Mutations in a minibinder against an SH3 domain-containing protein

The target is an SH3 domain-containing protein from Kaistiaceae.

Target sequence: MNALSLLDPRSHAFRPDLADARLQGRVEAQRFVEGTLRRITAASTPIRGAPRTDGGVASEALHGEVVRVFEETIEGWAFVQLETDGYVGYVASDALGAVDPGPTHRVTALRTFVYPEADLRRPPLGLLSFGSVLALGGEAVTRGTPYRLLKNGMGAVVATHVAPIDDAPALDFVSVAERFIETPYLWGGRTSLGLDCSALVQLSLAATGIKAPRDSDQQAASLGDVLSDGLLGTRLRGDLVFWKGHVGIVADPETLLHASGYQMEVVAEPLDEAVARIAASAGLPTVVRRIAFET

Starting binder sequence: MSEEFKEFAEKANEKRRKLARSRFLLRLKAKKLSPEEREEKLEEQRRLAREFYDFYEENKELFDKYRKYLNINLFEGIEMAKRLLR

Co-folded model of the target and the binder:
Amino acid sequence: MNALSLLDPRSHAFRPDLADARLQGRVEAQRFVEGTLRRITAASTPIRGAPRTDGGVASEALHGEVVRVFEETIEGWAFVQLETDGYVGYVASDALGAVDPGPTHRVTALRTFVYPEADLRRPPLGLLSFGSVLALGGEAVTRGTPYRLLKNGMGAVVATHVAPIDDAPALDFVSVAERFIETPYLWGGRTSLGLDCSALVQLSLAATGIKAPRDSDQQAASLGDVLSDGLLGTRLRGDLVFWKGHVGIVADPETLLHASGYQMEVVAEPLDEAVARIAASAGLPTVVRRIAFET
Amino acid sequence: MSEEFKEFAEKANEKRRKLARSRFLLRLKAKKLSPEEREEKLEEQRRLAREFYDFYEENKELFDKYRKYLNINLFEGIEMAKRLLR
Repeated sequence: MNALSLLDPRSHAFRPDLADARLQGRVEAQRFVEGTLRRITAASTPIRGAPRTDGGVASEALHGEVVRVFEETIEGWAFVQLETDGYVGYVASDALGAVDPGPTHRVTALRTFVYPEADLRRPPLGLLSFGSVLALGGEAVTRGTPYRLLKNGMGAVVATHVAPIDDAPALDFVSVAERFIETPYLWGGRTSLGLDCSALVQLSLAATGIKAPRDSDQQAASLGDVLSDGLLGTRLRGDLVFWKGHVGIVADPETLLHASGYQMEVVAEPLDEAVARIAASAGLPTVVRRIAFET
Repeated sequence: MSEEFKEFAEKANEKRRKLARSRFLLRLKAKKLSPEEREEKLEEQRRLAREFYDFYEENKELFDKYRKYLNINLFEGIEMAKRLLR
């Protein structure tokens, strides 16, 4: 039972009593289940390490994202894997709805309100974060402002805040990440109201069509190519600098862009000053990575 | 929205999308391409960036006129096109 216990439980859905059927032969469990797809119908929801309200928040799911549900309890918890990045944990069952209709548009603005109808004078029903997806089926113009209508008839969003889901991706993930400057730091956060260091990287890369894993150690192990000279070599916009438990983006050879637990927000700051400061608490960068052709 | 806006926005976004798709495909397939094929794709990107940036330069008044109706990805795309041409 040796190699079977080495799977990362953050990215493989297994417990002693229950596991994802796709893991048969790789983990031991009393039951194996296929799971059922569900969609996040909440504006967002925490993904927790335990099925309790005080369970630590490890990540978040965005509106319109899909989870594979392996178990739902009477107490209202779902054991899930997020289909977007493979992250495993517990979400509240009341954040889940039907998978249909499928999304048609993605939120490209940092944030957008959902109005009860196409009119900025109406109090909004909620707020959606960058990267959320929506099923939109109609249009309206009110006092010169164009809106797109939810297919379910229950709301409208400002048309310029979204783009078709099959639109071509963004050209530059660093520009996307720069939009988040001043967003509060939130441990485990993955929304435009608050996010952590690796979520900033993940969300901005996703906008360019590049999938990234959720956590900084996973990103450090897999994204792009290792730069053998680290920060001592040529630094380019888009280079990813990793520390134990942290990641930042080189915005230019002298600037680090990151969601900073020190400043408690997304900042762009002098890179060498940040390296010196972080060295006092977390050591020197462990690896620097470059995604090819992101110059 | 006017027919002028619809025609303009369609042309602007077509230029952005061509460049974006070319960049995405190169990133996706780079390790499967020979050095000559990679350079050919990079030259394609420079050509597409030139077309997009020239369209922006030729139509600055329309970009200004319609700014509030255009998606942020378009303007960030123009900046990336400029960067690719340096």

All structures and outcomes described here are computed predictions, not laboratory measurements.

1. The predicted effect of mutating binder Asn71 to Ala is strongly unfavorable. From the loop before helix 3, Asn71 hydrogen-bonds to target Thr108 and to the backbone of target Thr160 and Val162. Alanine has no polar side chain and only grazes Thr160, so the loss of these bonds is the likely cause. Binder Ile72 and Asn73 also let go of target Arg179. The starting design remains the parent.

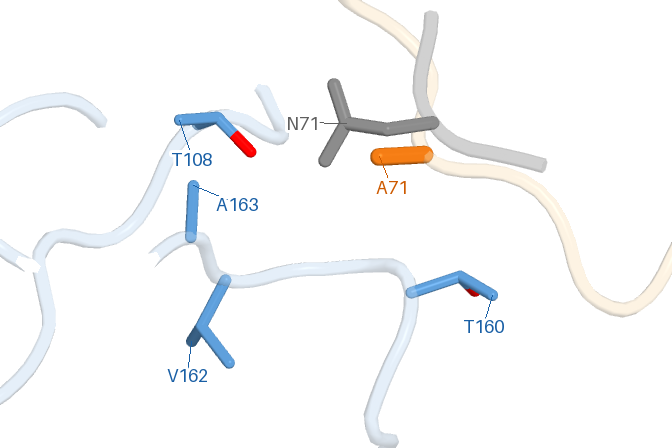
Binder Asn71 to Ala, with the old side chain in gray, the new one in orange, and target Thr108, Thr160, Val162 and Ala163 in blue. The close-ups each come from a single predicted structure, whose polar contacts are dashed; the text counts only contacts that most of the models share.

2. Leu84 to Val leaves the binder's predicted hold much looser than the parent's. Leu84, in helix 3, only brushes target Thr295, and valine makes no lasting contact. Binder Arg21, Arg27 and Asn73 also lose interactions. The local change hardly explains so large an effect, although β-branched valine may suit the helix less well. The mutation is dropped.

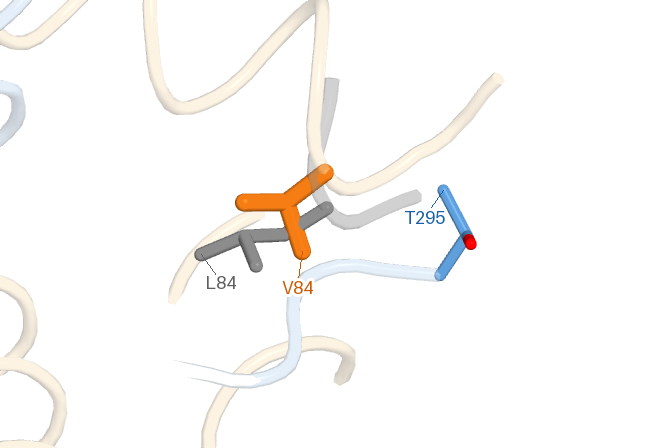
Binder Leu84 to Val beside target Thr295.

3. Between the parent and a variant with Arg16 to Phe and Leu19 to Trp, the parent is predicted to be much the better binder. In helix 1, Arg16 forms a salt bridge with target Asp167 and hydrogen-bonds to the backbone of target Ala168 and Pro169, while both original residues rest against target Leu171. The variant cannot be placed reliably. Phenylalanine lacks arginine's polar groups and tryptophan may be too bulky, but their effects are not separated. Neither is kept.

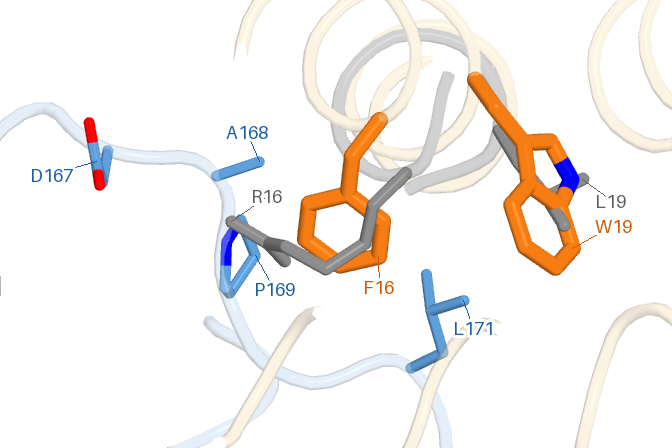
Binder Arg16 to Phe and Leu19 to Trp, with target Asp167, Ala168, Pro169 and Leu171.

4. Relative to the parent, Arg23 to Gly with Leu84 to Gln is expected to bind far worse. Arg23, in helix 1, hydrogen-bonds to the backbone of target Leu171 and Phe293, whereas Leu84 is peripheral. Glycine cannot supply those bonds and may weaken the helix, but the variant has no dependable binding mode, and either mutation could contribute. The parent stands.

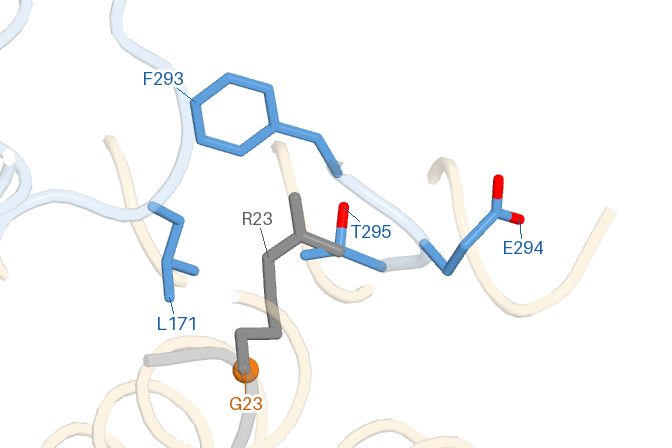
Binder Arg23 to Gly, with target Leu171, Phe293, Glu294 and Thr295.

5. With Leu19 to Ile and Glu76 to Trp, the modelled hold loosens sharply. In the parent, Leu19 meets target Leu171, and Glu76 in helix 3 lies against target Ser175 and pairs with target Arg179. The variant's position on the target is uncertain. Replacing a complementary charge with a large ring is a plausible cause, though isoleucine's altered branching may also matter. Both are discarded.

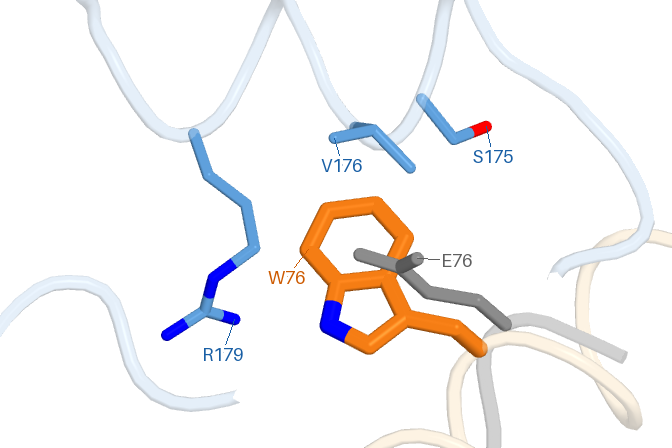
Binder Glu76 to Trp, with target Ser175, Val176 and Arg179.

6. The computed effect of Arg23 to Gln with Arg27 to Glu is strongly unfavorable. Arg27, a helical turn beyond Arg23, hydrogen-bonds to the backbone of target Thr208, leans on target Ile210 and forms a salt bridge with target Glu294. Glutamate here could repel Glu294, and glutamine may fall short of Arg23's backbone partners. No trustworthy complex emerges, and the parent is retained.

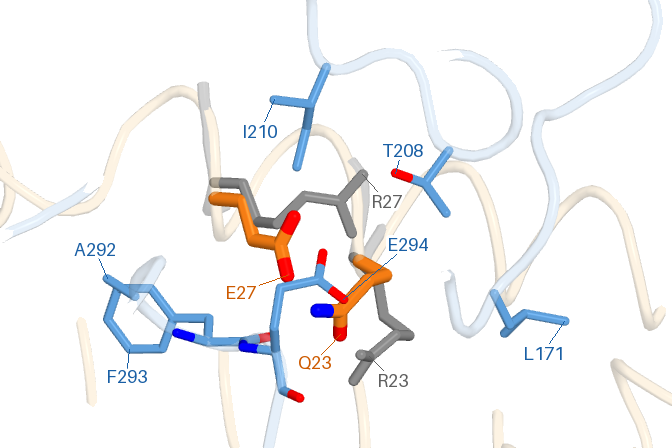
Binder Arg23 to Gln and Arg27 to Glu, overlaid on the parent's pose, with target Leu171, Thr208, Ile210, Phe293 and Glu294.

7. Leu19 to Thr with Lys68 to Arg leaves the predicted grip much weaker. Residue 19 still meets target Leu171, and residue 68, in helix 2, still only skims target Thr160, so the direct contacts explain little. Elsewhere, binder Arg16 leaves Leu171, and binder Arg27 and Asn73 lose hydrogen bonds to target Thr208 and Arg179, respectively. Small, polar threonine may cover Leu171 less well, but it is not tested alone. Neither mutation is kept.

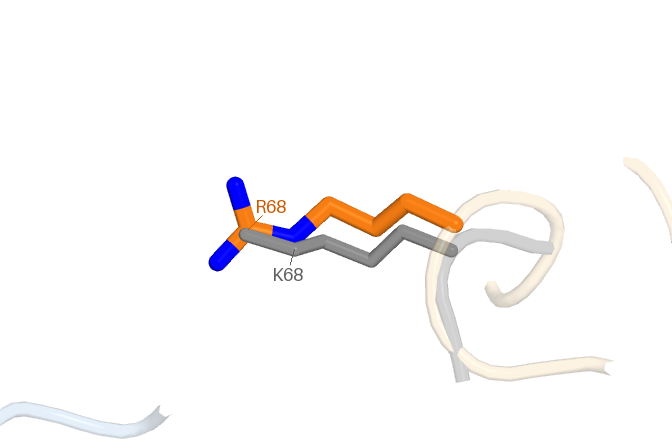
Binder Lys68 to Arg, with no target residue near enough to be drawn.

8. Of the parent and the Phe24 to Leu variant, the better predicted binder is the variant. Phe24, in helix 1, sits against target Pro169 and Gly209; leucine keeps these contacts and adds target Ile210. Binder Glu76 gains contact with target Ala170 and Leu171, including a hydrogen bond to the latter's backbone. A smaller side chain may let the binder settle more comfortably against these loops. The Arg16, Arg27 and Asn73 contacts lost in round 7 are lost here too, so they alone are unlikely to explain that result. This variant becomes the parent.

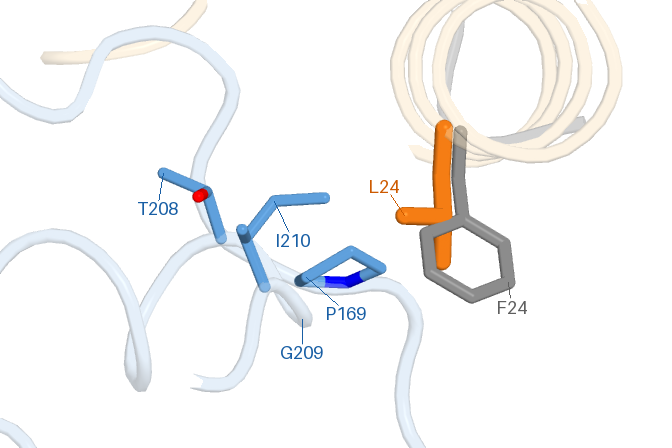
Binder Phe24 to Leu, with target Pro169, Thr208, Gly209 and Ile210.

9. Relative to the new parent, Asn71 to Glu is predicted to bind far worse. The hydrogen bonds to target Thr108, Thr160 and Val162 disappear, and the new carboxylate lies near the like charge of target Asp167. Together with round 1, this suggests that the site suits asparagine's compact, neutral amide, which can both donate and accept hydrogen bonds. Asn71 stays.

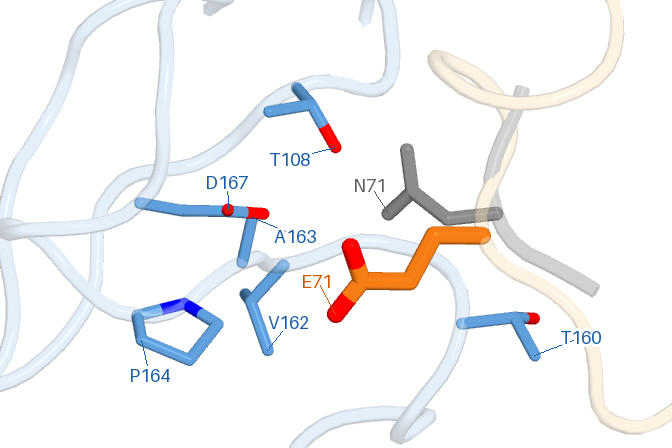
Binder Asn71 to Glu, with target Thr108, Thr160, Val162 and Asp167.

10. With Ala20 to Gly and Glu76 to Tyr, the computed hold slackens greatly. In the parent, Ala20 in helix 1 nestles against target Pro169 and Leu171, while Glu76 hydrogen-bonds to target Ser175 and the backbone of target Leu171 and Asp172. The variant has no well-defined placement. Glycine may cost packing and helix stability, and tyrosine may disrupt the polar network; their shares are unknown. Both are dropped.

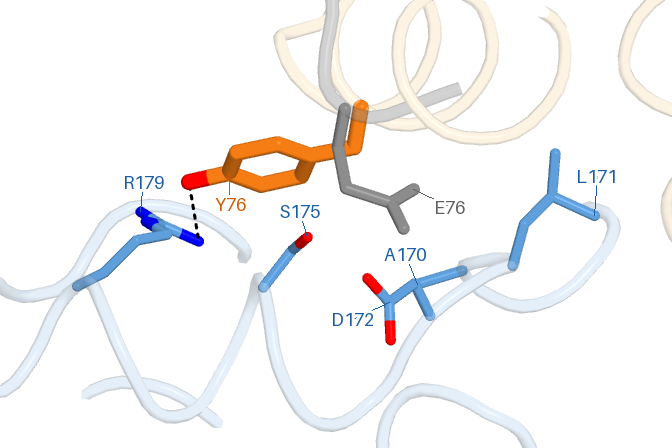
Binder Glu76 to Tyr, with target Ala170, Leu171, Asp172, Ser175 and Arg179.

11. Leu19 to Asp has a strongly unfavorable predicted effect on binding. Leucine offers target Leu171 a hydrophobic partner, and with aspartate the binder no longer docks convincingly. This single mutation isolates position 19 and suggests that a charge is poorly tolerated against that nonpolar side chain. The parent is unchanged.

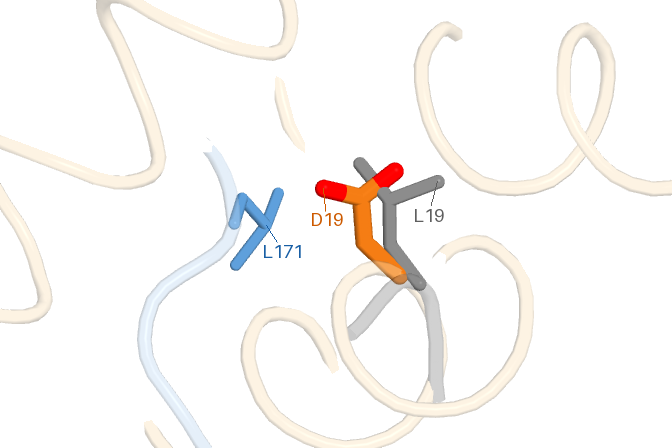
Binder Leu19 to Asp, overlaid on the parent's pose, with target Leu171.

12. Arg23 to Gln alone leaves the modelled hold far looser. In this parent, Arg23 lies along target Leu171 and hydrogen-bonds to its backbone; the variant's contacts cannot be assigned reliably. Shorter, uncharged glutamine probably cannot reproduce arginine's combination of reach and packing. The mutation is thus damaging even without the charge reversal of round 6, and is not kept.

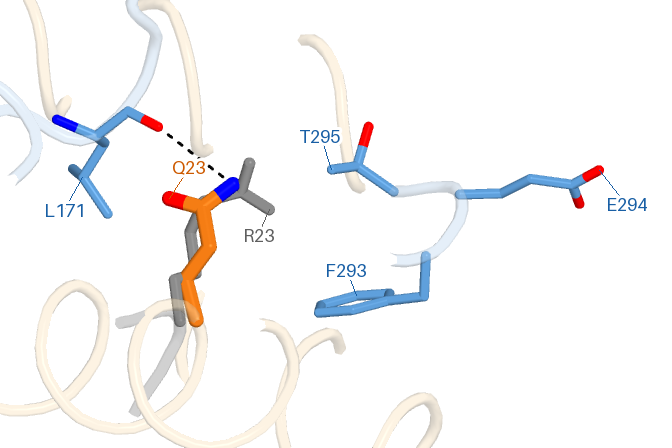
Binder Arg23 to Gln, with target Leu171, Phe293, Glu294 and Thr295.

13. Between the parent and a variant with Lys68 to Met and Leu70 to Ala, the prediction favors the parent by a wide margin. Both positions only graze target Thr160 before and after, and residue 68 loses faint contact with target Gly144 and Thr145. These contacts do not account for the result, though the mutations might disturb the binder loop that carries Leu70 and Asn71. Neither is carried forward.

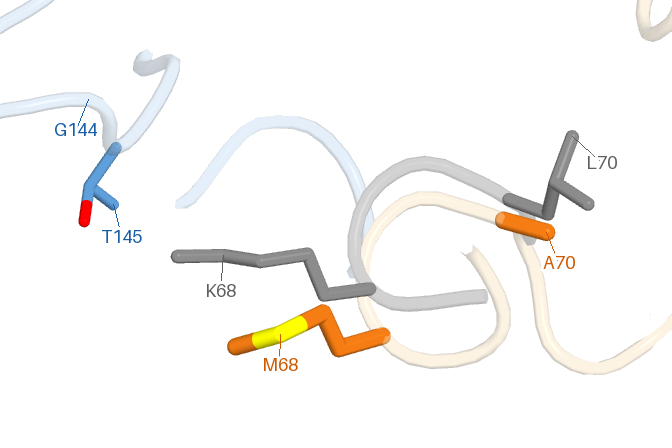
Binder Lys68 to Met and Leu70 to Ala, with target Gly144 and Thr145.

14. Relative to the parent, Arg23 to Ile with Leu70 to Trp is expected to bind worse. Isoleucine keeps contact with target Leu171 but cannot hydrogen-bond to its backbone, and tryptophan, like leucine, scarcely reaches target Thr160. Binder Ala20, Arg21 and Leu24 lose some packing, while binder Asn73 gains contact with target Ala170. Retained nonpolar contact may explain why the setback is milder than with glutamine or glycine at position 23, although accompanying mutations cloud the comparison. The parent stands.

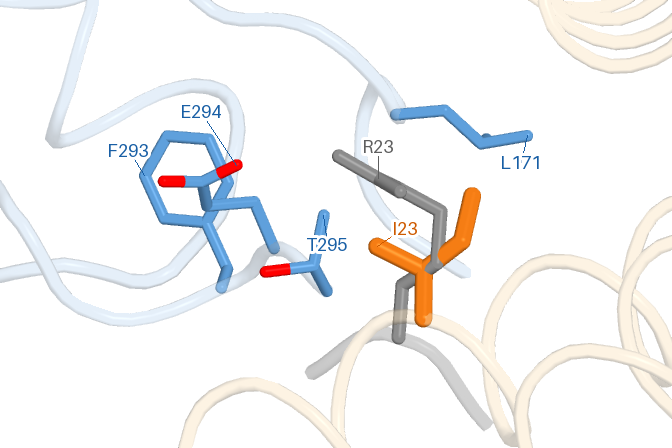
Binder Arg23 to Ile, with target Leu171, Phe293, Glu294 and Thr295.

15. With Arg21 to Glu and Leu24 to Ala, the predicted hold tightens. In the parent, Arg21 touches target Ala168 and Leu24 touches target Pro169, Gly209 and Ile210; neither replacement makes a persistent contact. Instead, binder Arg23 and Glu76 form salt bridges with target Glu294 and Arg179, respectively, and binder Arg27 regains its bond to the backbone of target Thr208. Some packing is lost, as is the salt bridge from binder Arg17 to target Asp167. Less bulk on helix 1 may let the long polar side chains reach their partners, but neither mutation can be credited alone. Both are kept.

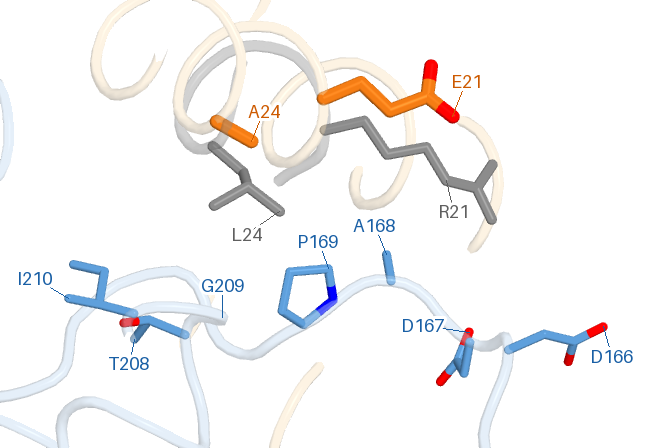
Binder Arg21 to Glu and Leu24 to Ala, with target Asp167, Ala168, Pro169, Thr208, Gly209 and Ile210.

The best design overall differs from the start by Arg21 to Glu and Phe24 to Ala. It is predicted to bind far better than the starting design, and its interface is modelled with confidence.

Final binder sequence: MSEEFKEFAEKANEKRRKLAESRALLRLKAKKLSPEEREEKLEEQRRLAREFYDFYEENKELFDKYRKYLNINLFEGIEMAKRLLR

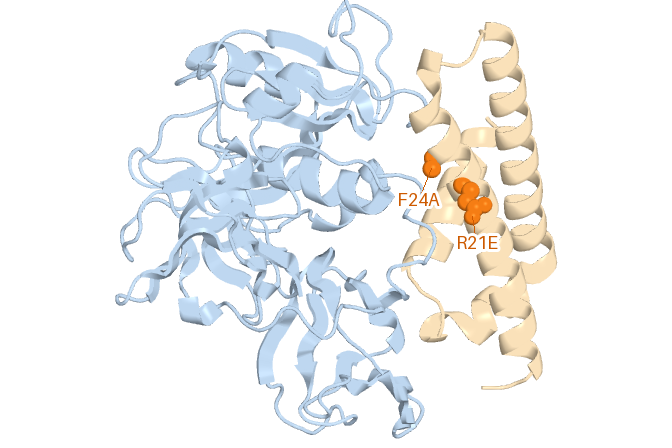
The whole final complex, with the target in pale blue, the binder in pale orange and the side chains that differ from the start as orange spheres.

The predictions favor a binder that combines nonpolar cover for target Leu171 with hydrogen bonds to the target's backbone. Single mutations give the clearest support to a hydrophobic leucine at binder position 19, a long arginine at 23 and a neutral asparagine at 71. Binder Arg16, Arg27 and Glu76 complement target Asp167, Glu294 and Arg179, respectively, and binder Ala20 fits against target Pro169, although these positions are changed only alongside others. Binder Leu26, Ala30, Arg38 and Leu42 surround target Phe293 in the model but are untested.

At binder position 24, the predictions prefer something smaller than phenylalanine: leucine or, better still, alanine together with Glu21. They disfavor acidic residues at 19 and 71, shorter side chains at 23 and, in the pairs tried, aromatic rings at 16 and 76. They also favor keeping binder Leu84 and the pair Lys68 and Leu70, where mutations weaken predicted binding despite minimal contact with the target.